Researcher: The target is a DUF7832 domain-containing protein from Mycobacteriaceae, possibly a single domain of it: MPIDDAGWHYDTCSEHGLHRDHAATHIGMFFAWLAHHGLANQDNVDIAALLDRSLTPGSFLLQRYCGEIHGFMITTRGWAFSKASYRAYLEMYRHIPIIAQYPVTYAAPDTWDTYDAVAPTIQQTYAVFCAQTE

The starting nanobody, numbered sequentially along its chain, is: EVQLVESGGGLVQAGGSLRLSCAASGSYVFSDIVRWYRQAPGKQRELVASITRKGYADYVDSVKGRFTISRDNAENTLYLQMNSLKPEDTAVYYCWDFDKDNNDVEYWGQGTQVTVSS

Folding the sequences together gives this model.
């Protein structure tokens, strides 16, 4: 089952005059966090480019995995976390200062500086998930 | 119950071509994003290609330039043209759709076997 897919956001990006690649930025940030925290399924996905930062998180998903996070790409715990928390992540994402400065959330740049600003929010969401499941 | 049905698989020599098709049963209409996956013996299922209703196609690196995904929205059919086939393309090929608007239901076909002999 997919968690999210860049293609679901292409029309919204087009409505705001953005290239369709912007659809993957928020998705890539979430997956990059999963990869850095042992929640990516490395039997099915090569995360080296996220660990060495040779691709930005959105570009990684677009270039390597068609802009999708599917359950095959994540661990059982990563799936449980994503299923429980991804919607809350999206809601908080739009309010992160580096994201909120843009007219629409999709306009935020696909950079590792953006990731570093977003990652604490994902970490906080994970801490809440862990507290609720323990 | 919605069923996705793949066809067009078979045995082909390396360098050959095959064209896969996928149709949905009944009145089911493919969603915006439809995909081909494949599963080689002893391996997990992996993404091959995706296409949107508007025709934006994407591919994994191992098939870029050799495979072409397409869809016919009027006939509600998904296709995969596979050229320059290699032994490592040997797998069961699955079409996939996800009905986001109906309780997040994931549909898989039964698969069609592609075997590429060296």
């Amino acid at each position: 089952m997919p968690i999210d897919d860049a293609g679901w956001h292409y029309d919204t990006c087009s409505e705001h005059g953005l290239h369709r690649d912007h659809a993957a930025t928020h998705i890539g940030m979430f997956f990059a966090w999963l990869a850095h925290h042992g929640l990516a399924n490395q039997d099915n996905v090569d995360i080296a480019a996220l660990l060495d930062r040779s691709l930005t998180p959105g570009s990684f998903l677009l270039q390597r995995y068609c802009g999708e996070i599917h359950g095959f790409m994540i661990t059982t715990r990563g799936w449980a976390f994503s299923k429980a928390s991804y919607r809350a992540y999206l809601e908080m994402y739009r309010h992160i200062p580096i994201i909120a400065q843009y007219p629409v959330t999709y306009a935020a740049p696909d950079t590792w500086d953006t990731y570093d600003a977003v990652a604490p929010t994902i970490q906080q969401t994970y801490a809440v998930f862990c507290a609720q499941t323990e | 119950e919605v069923q996705l049905v793949e066809s067009g698989g078979g045995l082909v020599q390396a360098g050959g071509s095959l064209r896969l098709s996928c149709a949905a049963s009944g009145s089911y209409v493919f969603s915006d994003i439809v995909r081909w996956y494949r599963q080689a013996p002893g391996k997990q299922r992996e993404l091959v290609a995706s296409i949107t209703r508007k025709g934006y196609a994407d591919y994994v690196d191992s098939v870029k330039g050799r495979f072409t995904i397409s869809r016919d929205n009027a006939e509600n059919t998904l296709y995969l043209q596979m050229n320059s086939l290699k032994p490592e393309d040997t797998a069961v090929y699955y079409c996939w759709d996800f009905d986001k608007d109906n309780n997040d239901v994931e549909y898989w076909g039964q698969g069609t076997q592609v075997t590429v002999s060296s």

Modeller: Every structure and every statement about binding here comes from prediction, and none from measurement.

Researcher: The first trial is Asp58Glu, in the binder's CDR2. What happens?

Modeller: It is expected to be a much weaker binder. Asp58 rests against the target's Cys66, whereas the glutamate variant has no reliable bound arrangement. The charge is the same, so the extra methylene may put the acid somewhere unfavorable. The starting design stays as the baseline.

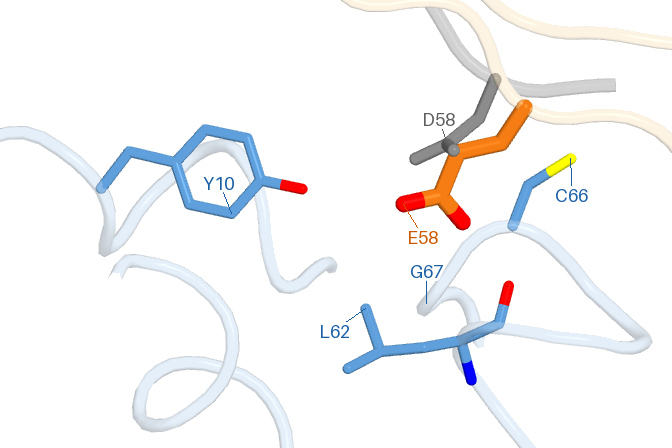
Asp58Glu, with the old side chain in gray, the new one in orange, and target residues Tyr10, Leu62, Cys66 and Gly67 in blue. In every panel, a dashed line is a polar contact in that particular model; a bond that most other predictions lack is treated as absent in the text.

Researcher: What about Lys54Arg, also in CDR2?

Modeller: Predicted binding is about the same. Either residue forms a salt bridge with the target's Asp11, which suggests that both kinds of positive group serve here. The baseline keeps lysine.

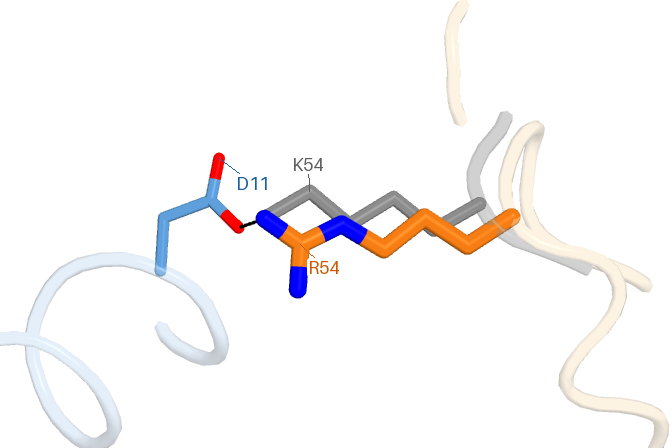
Lys54Arg beside the target's Asp11.

Researcher: How does Arg35Asp, in CDR1, fare?

Modeller: The modelled interface deteriorates sharply. Arg35 makes salt bridges with Asp5 and Glu68 on the target's strands, and with aspartate the binder cannot be placed with confidence. An acid facing those acids probably repels them.

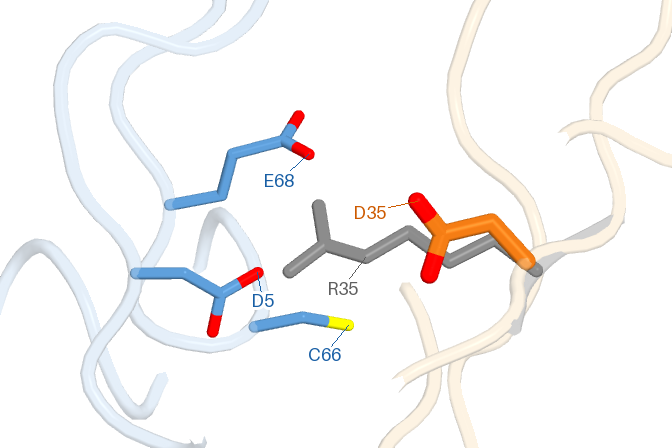
Arg35Asp laid onto the earlier design's pose, with target residues Asp5, Cys66 and Glu68.

Researcher: And Arg35Thr at the same position?

Modeller: It is expected to make little difference. Threonine gives up the salt bridges and has no lasting contact of its own. Other contacts shift: the binder's Ala57 and Asp58 engage the target's Arg20, for example, while its Glu106 loses a hydrogen bond to the target's His70. The arginine thus seems dispensable, and aspartate's trouble was more likely its negative charge. The baseline retains Arg35.

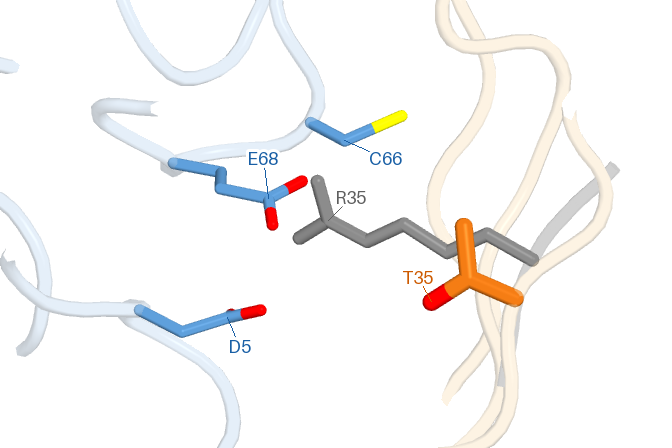
Arg35Thr with target residues Asp5, Cys66 and Glu68.

Researcher: What does Trp96Tyr do in CDR3?

Modeller: It is predicted to bind much more tightly. Tryptophan lies against the target's Pro2, while tyrosine packs against the target's His70 and hydrogen-bonds to it. The binder's Tyr37 also settles against that histidine. A smaller ring with a polar tip plausibly suits an imidazole, which offers both a flat face and hydrogen-bonding nitrogens. This design becomes the baseline.

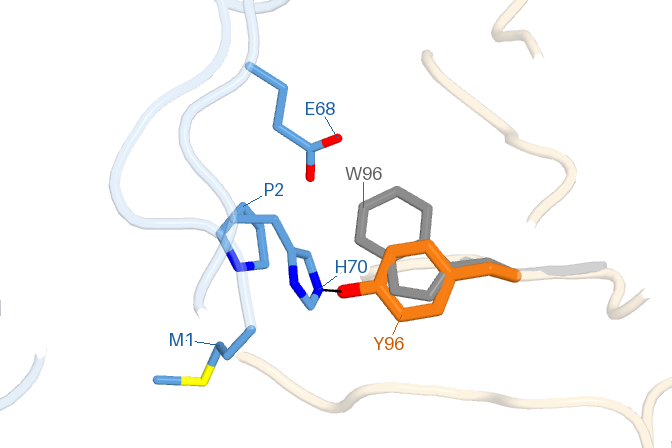
Trp96Tyr with target residues Met1, Pro2, Glu68 and His70.

Researcher: From there, what comes of Tyr96Phe?

Modeller: That replacement is expected to hurt. Phenylalanine only grazes the target's His70 and cannot make tyrosine's hydrogen bond. New links from the binder's Tyr37 and Asp58 to the target's His70 and Arg20, respectively, do not make up the difference. Since only the hydroxyl is removed, it appears to matter, perhaps by holding the ring in place. Tyr96 stays.

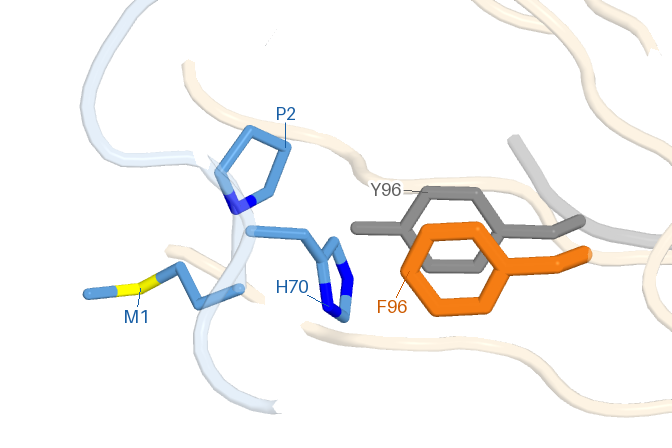
Tyr96Phe with target residues Met1, Pro2 and His70.

Researcher: Further along CDR3, how does Glu106Tyr turn out?

Modeller: It is predicted to bind far more weakly. Glu106 touches the target's Met1 and hydrogen-bonds to its backbone, as well as to the target's His70. With tyrosine, no dependable complex emerges. A carboxylate may suit the start of the target chain, where a free amino group would be positive, better than a bulky neutral ring does.

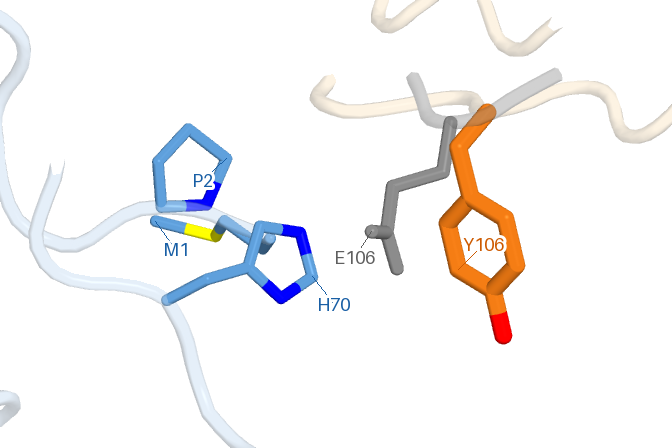
Glu106Tyr with target residues Met1, Pro2 and His70.

Researcher: What is the result of Ile33Phe, in CDR1?

Modeller: It is expected to hurt badly. Ile33 nestles against the target's Asp5, Gly7 and Trp8, and the phenylalanine variant finds no convincing fit. Glycine lets a neighbor come close to the helix backbone, so there may be room for isoleucine but too little for a longer, rigid side chain.

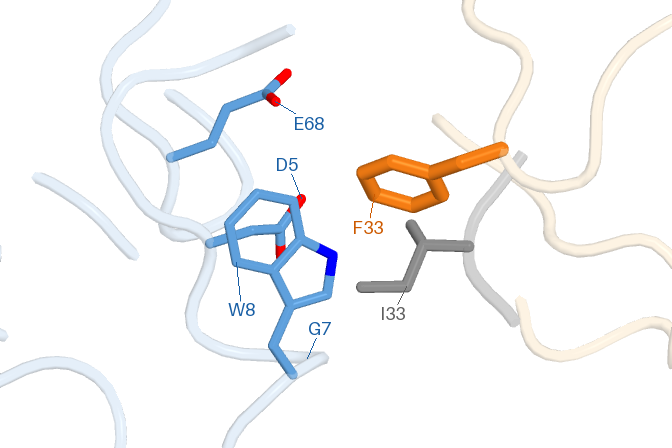
Ile33Phe with target residues Asp5, Gly7, Trp8 and Glu68.

Researcher: And Thr52Ser, in CDR2?

Modeller: The modelled interface is about as good as before. Thr52 leans on the target's Tyr10, while serine, lacking the methyl group, makes no consistent contact. The binder's Ile33 also slips off the target's Trp8. These contacts apparently contribute little, and the baseline is unchanged.

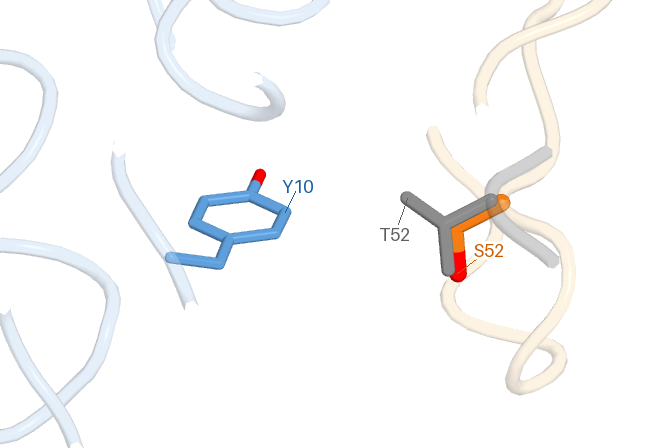
Thr52Ser beside the target's Tyr10.

Researcher: In the same loop, what about Tyr56Ser?

Modeller: Expected binding holds roughly level. Tyr56 lies against the target's Tyr10 and Arg20, and serine keeps only the Tyr10 contact. Meanwhile the binder's Asp58 pairs with the target's Arg20, and its Tyr37 hydrogen-bonds to the target's His70. Either the ring adds little or these gains offset its loss. The replacement is not carried forward.

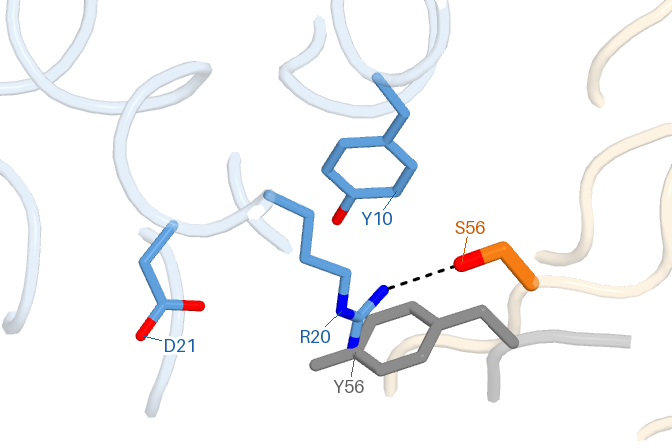
Tyr56Ser with target residues Tyr10, Arg20 and Asp21.

Researcher: How does Lys100Met, in CDR3, compare with the baseline?

Modeller: It is predicted to bind about equally well. Both side chains rest on the target's Trp8, suggesting that lysine's hydrocarbon stretch makes this contact and its charge is unnecessary. Elsewhere, the binder's Tyr37 and Asp58 gain the same links as in the previous trial, while its Tyr96 stops packing against the target's His70. Lys100 remains.

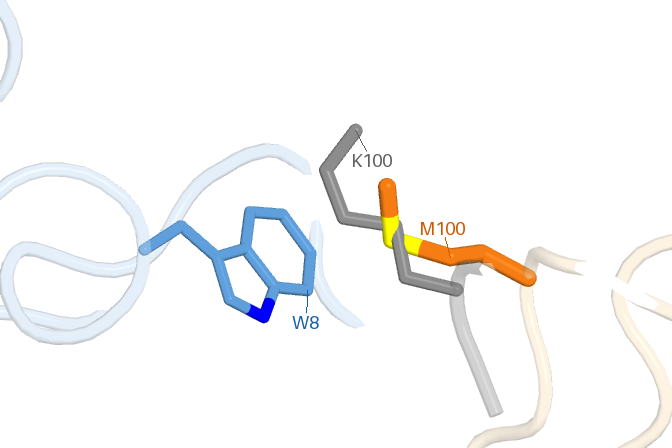
Lys100Met beside the target's Trp8.

Researcher: Back in CDR2, what does Asp58Ile give?

Modeller: The modelled interface deteriorates greatly. Aspartate contacts the target's Cys66, but with isoleucine the binder's placement becomes uncertain, leaving no new contacts to interpret. A branched, nonpolar side chain may be awkward in these partly polar surroundings. Simply removing the negative charge does not appear to be enough.

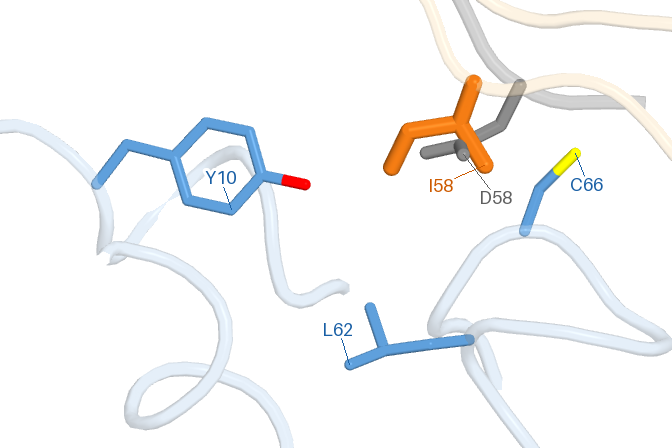
Asp58Ile with target residues Tyr10, Leu62 and Cys66.

Researcher: And what does Asp58Arg give?

Modeller: It is expected to be a much stronger binder. On the target, arginine keeps the Cys66 contact and adds packing against Leu62, a hydrogen bond to Tyr10 and a salt bridge with Asp21. Its flexible stem seems to lie along the nonpolar surface while its positive tip reaches the polar partners, a combination that neither glutamate nor isoleucine offers. The binder's Tyr37 also gains a hydrogen bond to the target's His70, and its Tyr96 meets the target's Pro2. Arg58 joins Tyr96 in the baseline.

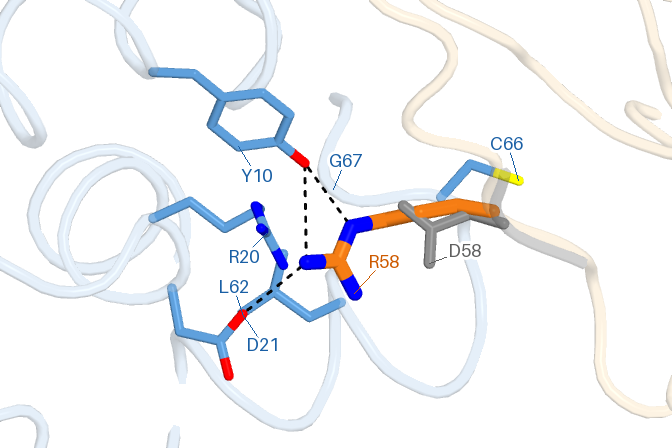
Asp58Arg with target residues Tyr10, Arg20, Asp21, Leu62, Cys66 and Gly67.

Researcher: What follows from Arg58Ser?

Modeller: It is predicted to bind more weakly. Serine still touches the target's Cys66 but loses Tyr10, Asp21 and Leu62, and the binder's Tyr96 comes away from the target's Pro2. That supports the idea that reach and positive charge are useful here, though this trial cannot separate them. Arginine is kept.

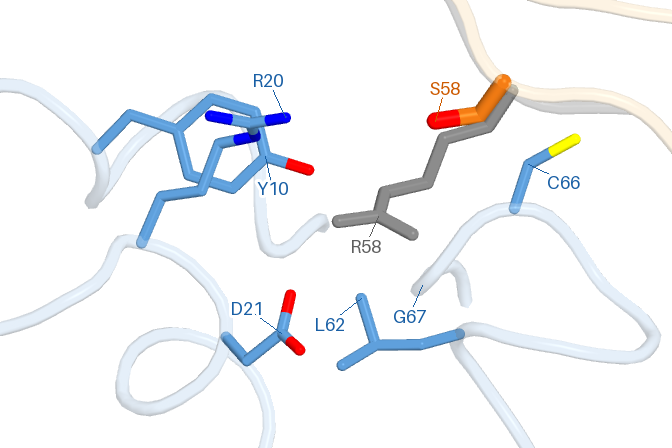
Arg58Ser with target residues Tyr10, Arg20, Asp21, Leu62, Cys66 and Gly67.

Researcher: Next door in CDR2, how does Tyr59Arg fare?

Modeller: It is expected neither to help nor to hurt appreciably. Both residues merely brush the target's Gln63 and Cys66, so the position probably has little influence. The binder's Lys64 loses a hydrogen bond to the backbone of the target's Gln63, at no evident cost. The baseline keeps Tyr59.

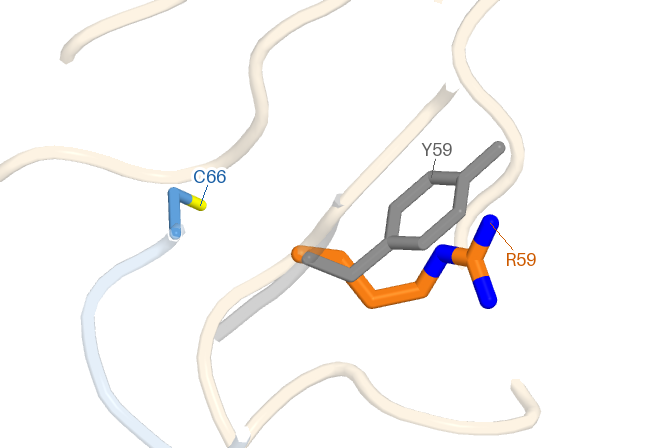
Tyr59Arg beside the target's Cys66.

Researcher: What about Ser50Ile, also in CDR2?

Modeller: It is expected to be a far weaker binder. Ser50 makes only glancing contact with the target's Cys66, yet the isoleucine variant has no trustworthy docked position. So slight a contact does not explain the result. One possibility is that serine occupies a space too tight for a larger side chain.

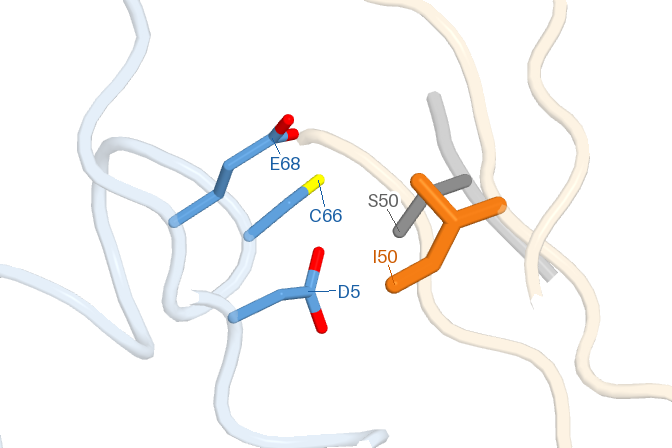
Ser50Ile with target residues Asp5, Cys66 and Glu68.

Researcher: Which design is best overall?

Modeller: The one carrying Trp96Tyr and Asp58Arg. Its interface is modelled with confidence, and it is predicted to bind much more tightly than the starting nanobody. Its sequence is: EVQLVESGGGLVQAGGSLRLSCAASGSYVFSDIVRWYRQAPGKQRELVASITRKGYARYVDSVKGRFTISRDNAENTLYLQMNSLKPEDTAVYYCYDFDKDNNDVEYWGQGTQVTVSS

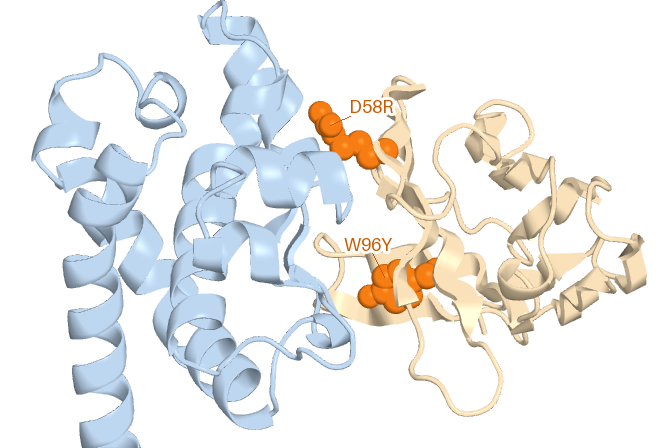
The whole final complex, with the target in pale blue, the binder in pale orange, and the side chains from Trp96Tyr and Asp58Arg as orange spheres.

Researcher: What does this target want from a binder?

Modeller: The predictions favor side chains that combine packing with a well-placed polar group. At binder position 58 that means arginine, which spans the target's Leu62 and Cys66 and reaches its Tyr10 and Asp21. At 96 it means tyrosine over tryptophan or phenylalanine, near the target's Pro2 and His70. The reason there is less certain, because in the final model Tyr96's clear contact is with Pro2, and it is the binder's Tyr37 that hydrogen-bonds to His70.

They also favor keeping the binder's compact, nonpolar Ile33 against the helix bearing the target's Gly7 and Trp8, its acidic Glu106 by the target's Met1, and its small Ser50. Framework residues Tyr37, Arg45 and Trp108 pack around the target's Phe72, though no trial tests them. Binder positions 52, 54, 56, 59 and 100 tolerate the replacements tried without predicted gain, as does 35 with threonine.

The predictions argue against aspartate at 35, facing the target's Asp5 and Glu68, against glutamate, isoleucine or serine at 58, and against the added bulk of phenylalanine at 33, isoleucine at 50 or tyrosine at 106.